An arginine on a surface loop is the most distinctive residue of this site, and the starting binder surrounds it with acidic side chains. The target is a copper amine oxidase-like N-terminal domain-containing protein from Deinococcus, possibly a single domain of it, and the binder is a helical minibinder of 87 residues. All structures and binding outcomes described here come from prediction, and none has been measured.

Target sequence: MSMKRIFPLLAALFLASAQAQNTTPATFTLDGRTLGQTTVYVSGGQLMLPLTAFAQMGWKPLLDTDNGLIDLAGCLRVSTVRPNMWLIGGLSHIGVSSASALAPLPVNAQFRGGRWYLPAWAVAGQLLYTVTFDKANARVDVKKPADPAKITPTVEACLLRL

Starting binder: MLTEKEKERAKDLAHDLFIYYYIFRKYKLSKELRKKFEKEFKELLEELIEYLKKGYDKEEFKKEVMKEAPKGQKKFFEELFEFVEKQ

Predicted starting complex, target first:
Amino acid sequence: MSMKRIFPLLAALFLASAQAQNTTPATFTLDGRTLGQTTVYVSGGQLMLPLTAFAQMGWKPLLDTDNGLIDLAGCLRVSTVRPNMWLIGGLSHIGVSSASALAPLPVNAQFRGGRWYLPAWAVAGQLLYTVTFDKANARVDVKKPADPAKITPTVEACLLRL
Amino acid sequence: MLTEKEKERAKDLAHDLFIYYYIFRKYKLSKELRKKFEKEFKELLEELIEYLKKGYDKEEFKKEVMKEAPKGQKKFFEELFEFVEKQ
């Protein structure tokens, strides 16, 4: 086997590693059930999760590049341009009946390595999900809302779409 | 003379106004919710106009907003700029 054939394979491996710079692979769980692997990083004190992690949780992300928006669960809108989001709930046959105010993102959505990442604590918190990151064990644990008394009609309408 | 924070707020207002515009076009809102959002839109627009009157150079503002604008937001911003020029 010539060195010419070995070198391109090694270069491809190094390029793949460089594109994952400043990210950490992590196991990803929902209510204790392993959903698979994800990649994460910390930015501005916020745990950043890719849209694929939100997909694994069943949030059905849709990217609207032309309008600079990410739709989660058909009800949560996150701007890719400015650090804000808002929750649209109460969808019915006669129209939308409830919505949250515009809420700040503590860190803007970020495009890294071909993926959009969102500040998971803030974004998941809109639907009362909790996210914890165990850095030592490279694990992200997500839990669905546990306290029904905290669920507003707007949040409930959104959760029913999941 | 505006501070950098006030200039950033004015640009945030422009993008927040787009979000309300997007909601109005994308969703059929109940009468109550539409009225609430129309009031909020008007309040944000009035605040933006006050920053422009306070001395945010209108050509600088337009340039900064359009620099960050995704393709689908540009037409709204052109209409917004036309409106605020008449105020």

The arginine is target R82, which forms salt bridges with binder E8 and D12 on helix 1 and E68 on helix 3. Further along, helix 1 lies against target N67, L69, W86 and L102. The following loop and helix 2 run beside the target loop from G95 to A99, while the start of helix 4 meets target D66 and N67. Each mutant is built on the best design so far, called the parent, and is compared with it.

In terms of predicted binding, E68H on helix 3 is a large step backward from the parent. The glutamate pairs with target R82, and histidine, mostly neutral at physiological pH, cannot supply the same negative charge. Loss of the salt bridge is a plausible cause, but the mutant cannot be placed reliably on the target, so its contacts are unknown. E68 stays.

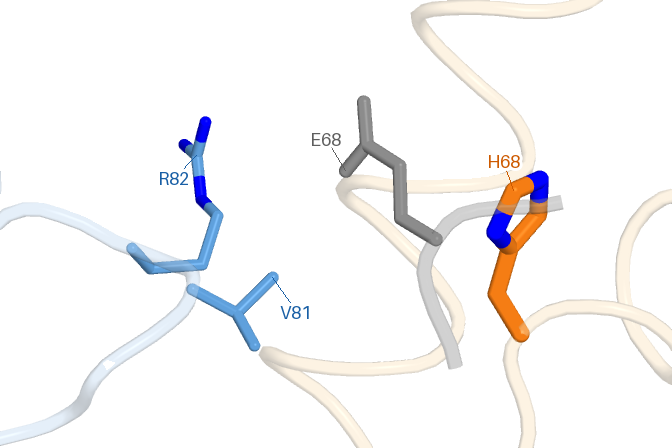
The binder's E68H substitution, with the old side chain in gray, the new one in orange, and target V81 and R82 in blue. Here and below, any dashes link polar atoms that lie close in one sampled model; the text follows the consensus of the predictions, so the two can differ.

Computed affinity following Y56W, in a binder loop, turns out about the same. Neither aromatic side chain keeps in contact with the target, which fits the neutral result. Elsewhere, binder K11 comes close to the similarly charged target R82 with no evident net cost. The substitution is not carried forward.

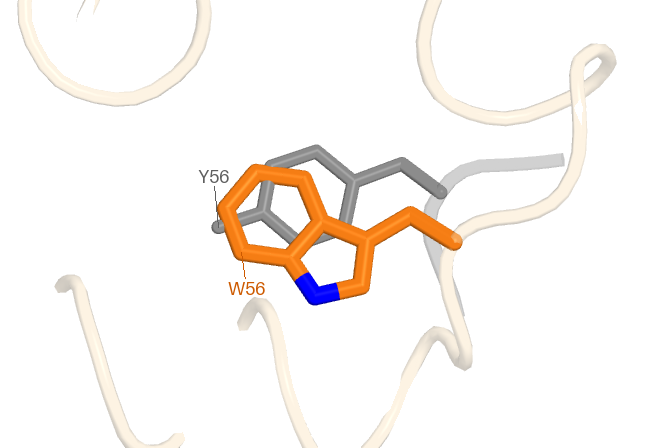
Y56W in the binder, with no target residue near enough to be drawn.

As a variant of the parent, F18W on helix 1 is predicted to bind the target more strongly. The phenylalanine rests against target N67, whereas the larger indole spans both N67 and L69. Binder H15 also gains a hydrogen bond to target S79, although binder Y22 leaves target N67 and binder K11 approaches target R82. The gain probably comes from covering more nonpolar surface at L69, perhaps helped by the new hydrogen bond. This mutant becomes the parent.

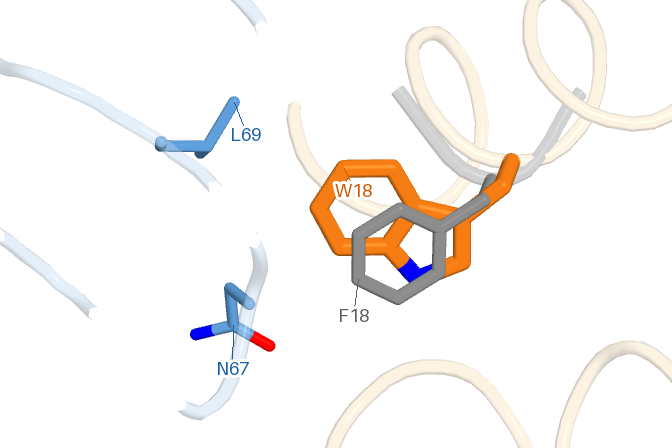
F18W beside target N67 and L69.

Combining W18F with L33M on helix 2 is a step backward in modelled binding. The methionine lies along target S97, S98 and A99, where the leucine meets only S98, but the restored phenylalanine no longer reaches target L69. Binder E8 adds a backbone hydrogen bond with target R82, and binder Y22 returns to target N67. Since W18F undoes a substitution that helps on its own, it is the likelier cause, and the effect of L33M alone is unknown. Neither is kept.

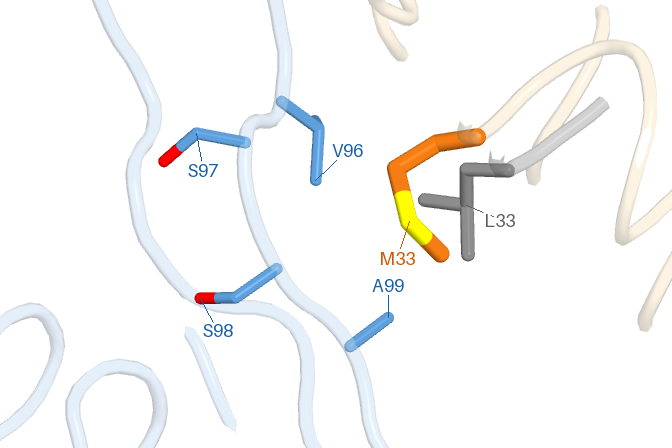
L33M along target V96, S97, S98 and A99.

Predicted affinity after E8L on helix 1 turns out much lower. The glutamate forms a salt bridge with target R82, while the uncharged leucine only grazes it. Further along the helix, binder H15 loses both its hydrogen bond to target S79 and its contact with target V81. This suggests that the charge pair also helps seat this part of helix 1. The parent keeps E8.

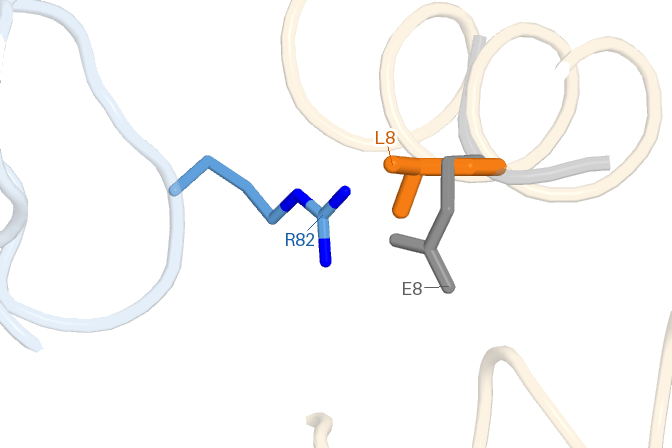
E8L next to target R82.

The mutant carrying W18V and Y27I is expected to be a far weaker binder than the parent. Valine is too short to maintain the tryptophan's contacts with target N67 and L69. In the loop after helix 1, binder Y27 hydrogen-bonds to target R77 and lies against target I88, L91 and V96; isoleucine has no hydroxyl and only brushes R77, I88 and V96. Binder H15 also lets go of target S79 and V81, and binder Y22 of target W86. Removing either aromatic ring could be costly, and the pair does not show how the loss divides. Both substitutions are dropped.

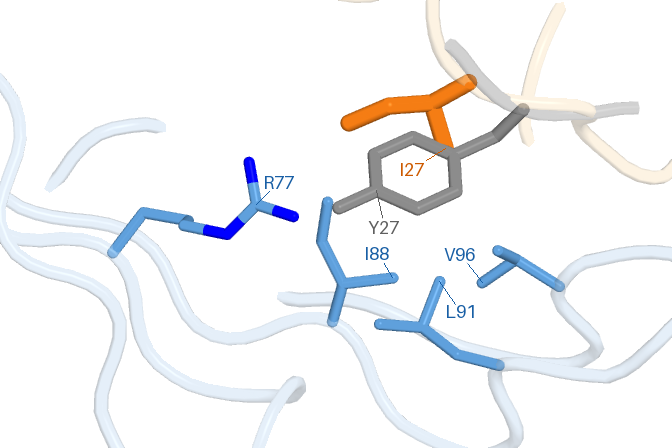
Y27I among target R77, I88, L91 and V96.

For computed binding, E68P is a setback relative to the parent. The salt bridge to target R82 gives way to a glancing contact with target V81, and binder H15 loses its hydrogen bond to target S79. Proline may also disturb helix 3, but the missing negative charge is an explanation that fits both this mutant and E68H. The parent is unchanged.

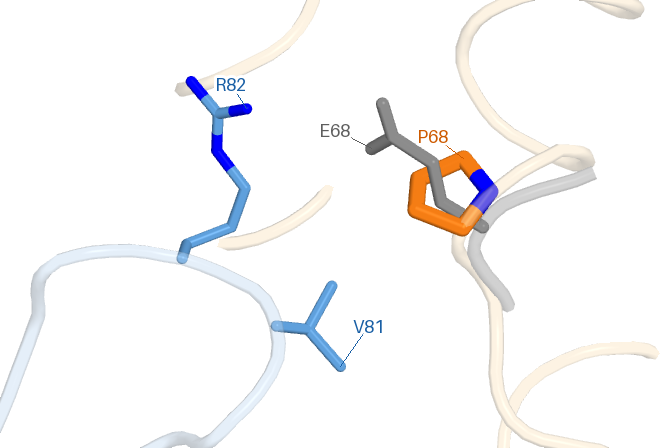
E68P near target V81 and R82.

Modelled affinity following F37P on helix 2 comes out lower. The phenylalanine leans on target A99, and the proline has no lasting contact. The backbone hydrogen bonds from binder K28 and S30 to target V96 also disappear, as does the contact of binder L33 with target S98. Proline lacks the amide hydrogen that a helix relies on, so it may distort this segment as well as removing the ring. F37 is retained.

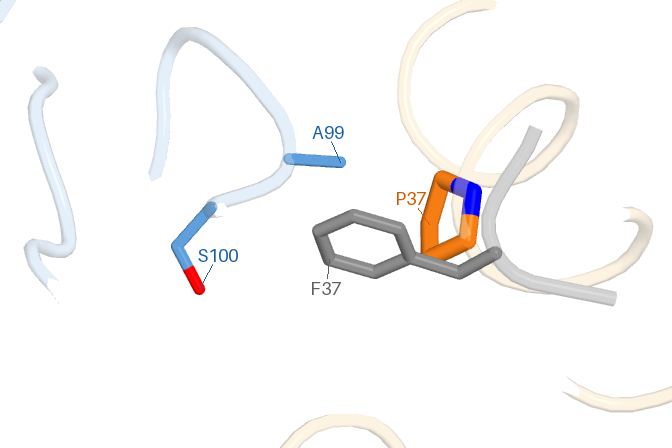
F37P with target A99 and S100.

As a variant of the parent, Q73I on helix 4 is a much weaker binder in the prediction. The glutamine hydrogen-bonds to the backbone of target N67. Isoleucine still touches that residue, but its side chain cannot make the bond. With no other contact changing, the likely reading is that this spot needs a polar partner and that nonpolar contact does not replace it. Q73 stays.

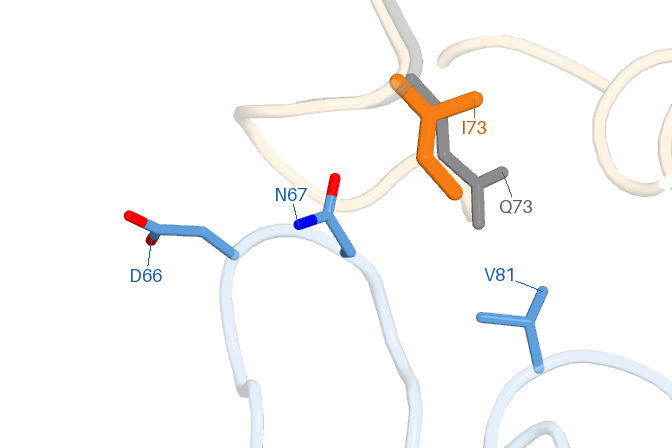
Q73I with target D66, N67 and V81.

In terms of predicted binding, D16N on helix 1 together with V84L on helix 4 is an improvement over the parent. The asparagine keeps the aspartate's hydrogen bond to target N84 and its contact with target L102. Binder position 84 makes no persistent contact with the target as either valine or leucine. The visible gain is that binder D12 now also nestles against target R82. These contacts do not clearly explain the improvement, and neither substitution can be credited alone. The double mutant becomes the parent, with W18 still in place.

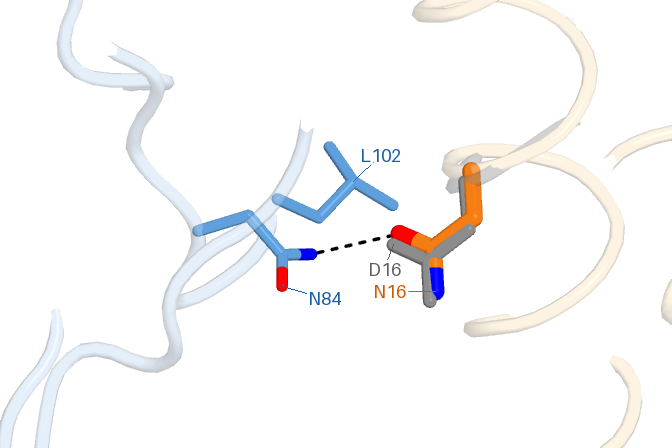
D16N beside target N84 and L102.

Expected affinity after Y20I on helix 1 is essentially unchanged. The tyrosine touches target L102, and the isoleucine falls out of contact. Elsewhere, binder Y27 picks up target L91 and binder L33 picks up target A99, while D12 loses its close packing against target R82. Either these changes offset one another or the tyrosine contributes little, given that binder N16 and I19 also cover L102. The parent keeps Y20.

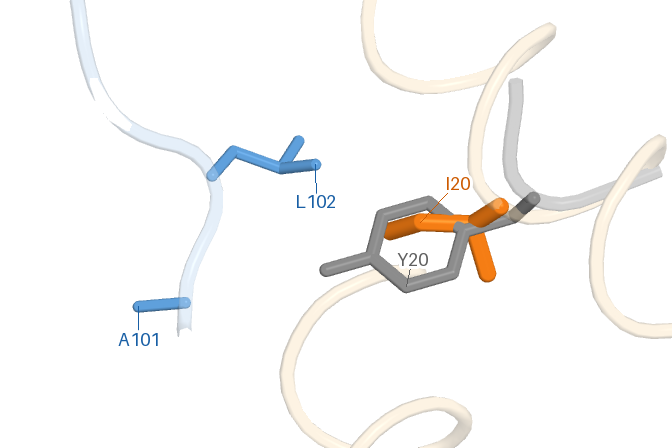
Y20I near target A101 and L102.

With Y22L on helix 1 and L33F on helix 2, the mutant is modelled as a weaker binder than the parent. The tyrosine lies across target L69 and W86, whereas the leucine just skims L69. At binder position 33, phenylalanine trades the contact with target S98 for V96 and S97, and binder H15 settles against target S79. Losing the aromatic contact with W86 is a reasonable suspect, though neither substitution is tested alone. The pair is not carried forward.

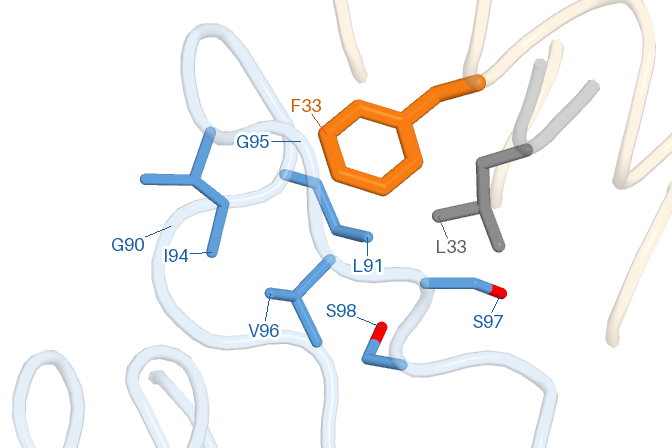
L33F by the target loop that includes G95, V96, S97 and S98.

In computed binding, W18E falls far behind the parent. The glutamate holds neither of the indole's contacts with target N67 and L69. Binder Y22 moves onto N67, and binder D12 no longer packs against target R82. A flexible, charged side chain appears poorly suited to a partly nonpolar patch that a broad ring can cover. W18 stays.

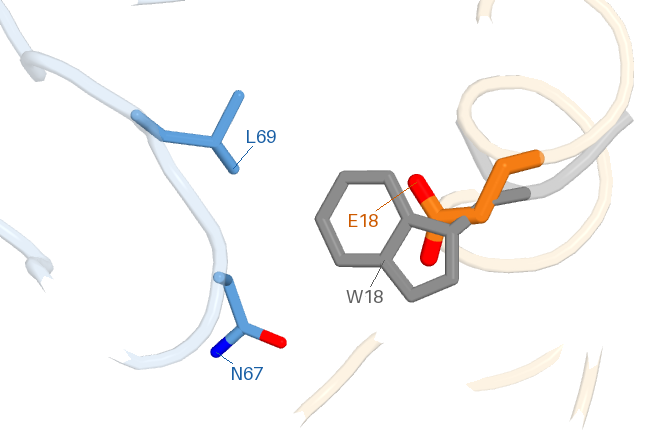
W18E with target N67 and L69.

Predicted affinity following W18F plus F37M turns out lower. Phenylalanine at binder position 18 again keeps target N67 and loses L69. In this parent, binder F37 rests on target S100 and A101, while methionine makes only faint contact with A99. Binder D12 also loses its packing on target R82. New contacts from binder Y22 and Q73 to target N67, and from binder I23 to target I88, evidently do not compensate. The earlier single substitution at position 18 suggests that W18F accounts for some of the loss, but the share of F37M is unresolved. Neither is kept.

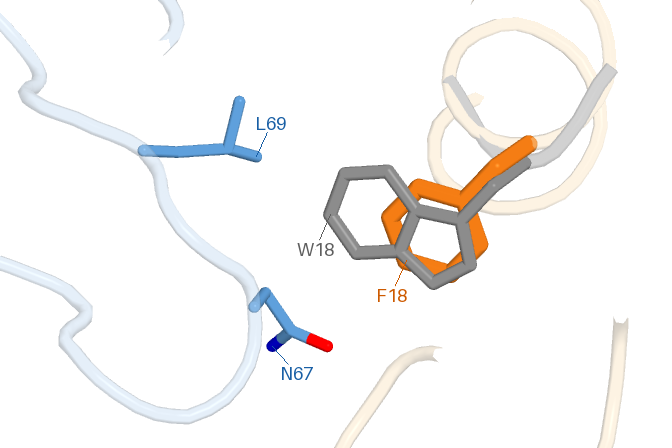
W18F beside target N67 and L69.

As a variant of the parent, I19A on helix 1 combined with E68R is expected to bind far more weakly. The isoleucine sits against target W86 and L102, and alanine holds neither. Arginine at binder position 68 hydrogen-bonds to the backbone of target V81, but it replaces a salt-bridge partner of target R82 with a positive charge. The binder shifts on the target, losing the packing of D12 on target R82, the hydrogen bond from N16 to target N84 and the contact of Y22 with target W86. The other position 68 mutants suggest that removing the glutamate is harmful in itself, so the cost of I19A cannot be separated out. The parent stands.

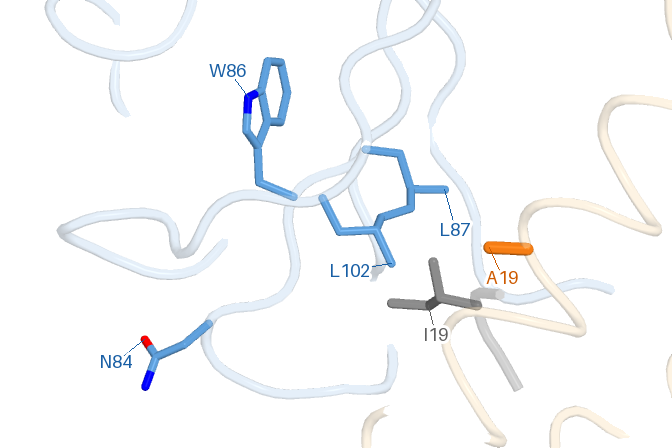
I19A among target N84, W86, L87 and L102.

The best design overall carries F18W, D16N and V84L, and its predicted binding is far better than that of the starting binder, with a confidently modelled interface.

Final binder: MLTEKEKERAKDLAHNLWIYYYIFRKYKLSKELRKKFEKEFKELLEELIEYLKKGYDKEEFKKEVMKEAPKGQKKFFEELFEFLEKQ

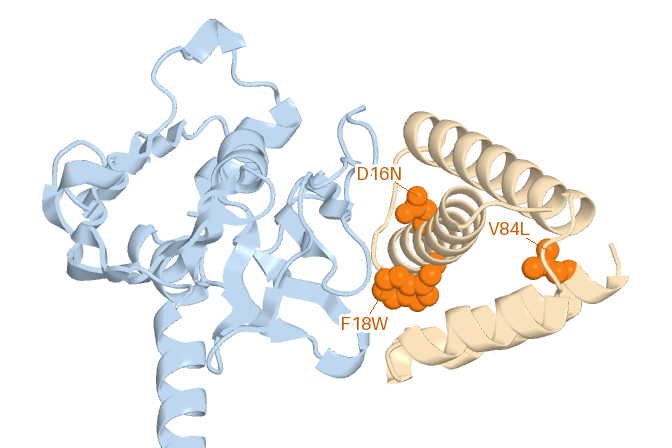
The whole final complex, with the target in pale blue, the binder in pale orange and the side chains that differ from the start as orange spheres.

The predictions favor a binder that meets target R82 with acidic side chains. Glutamate is preferred at binder positions 8 and 68, where every replacement tried lowers predicted binding, and D12 joins the same cluster, though it is never varied. At binder position 18 they favor a large aromatic ring across target N67 and L69, with tryptophan ahead of phenylalanine and far ahead of glutamate. At position 73 they favor glutamine, which can hydrogen-bond to the backbone of target N67, over nonpolar isoleucine.

The favored design also keeps binder I19 and Y22 against target W86, Y27 hydrogen-bonded to target R77, and F37 against the target loop near S100, although the evidence for the first three comes only from double mutants. Binder N16 and L84 are favored as a pair, while positions 20 and 56 each tolerate the one substitution tried. The changes to avoid, as far as the predictions go, are removing or reversing negative charge near target R82, shrinking the side chains that cover target L69 and W86, exchanging a hydrogen bond for nonpolar contact at binder position 73, and putting proline into helix 2 at position 37.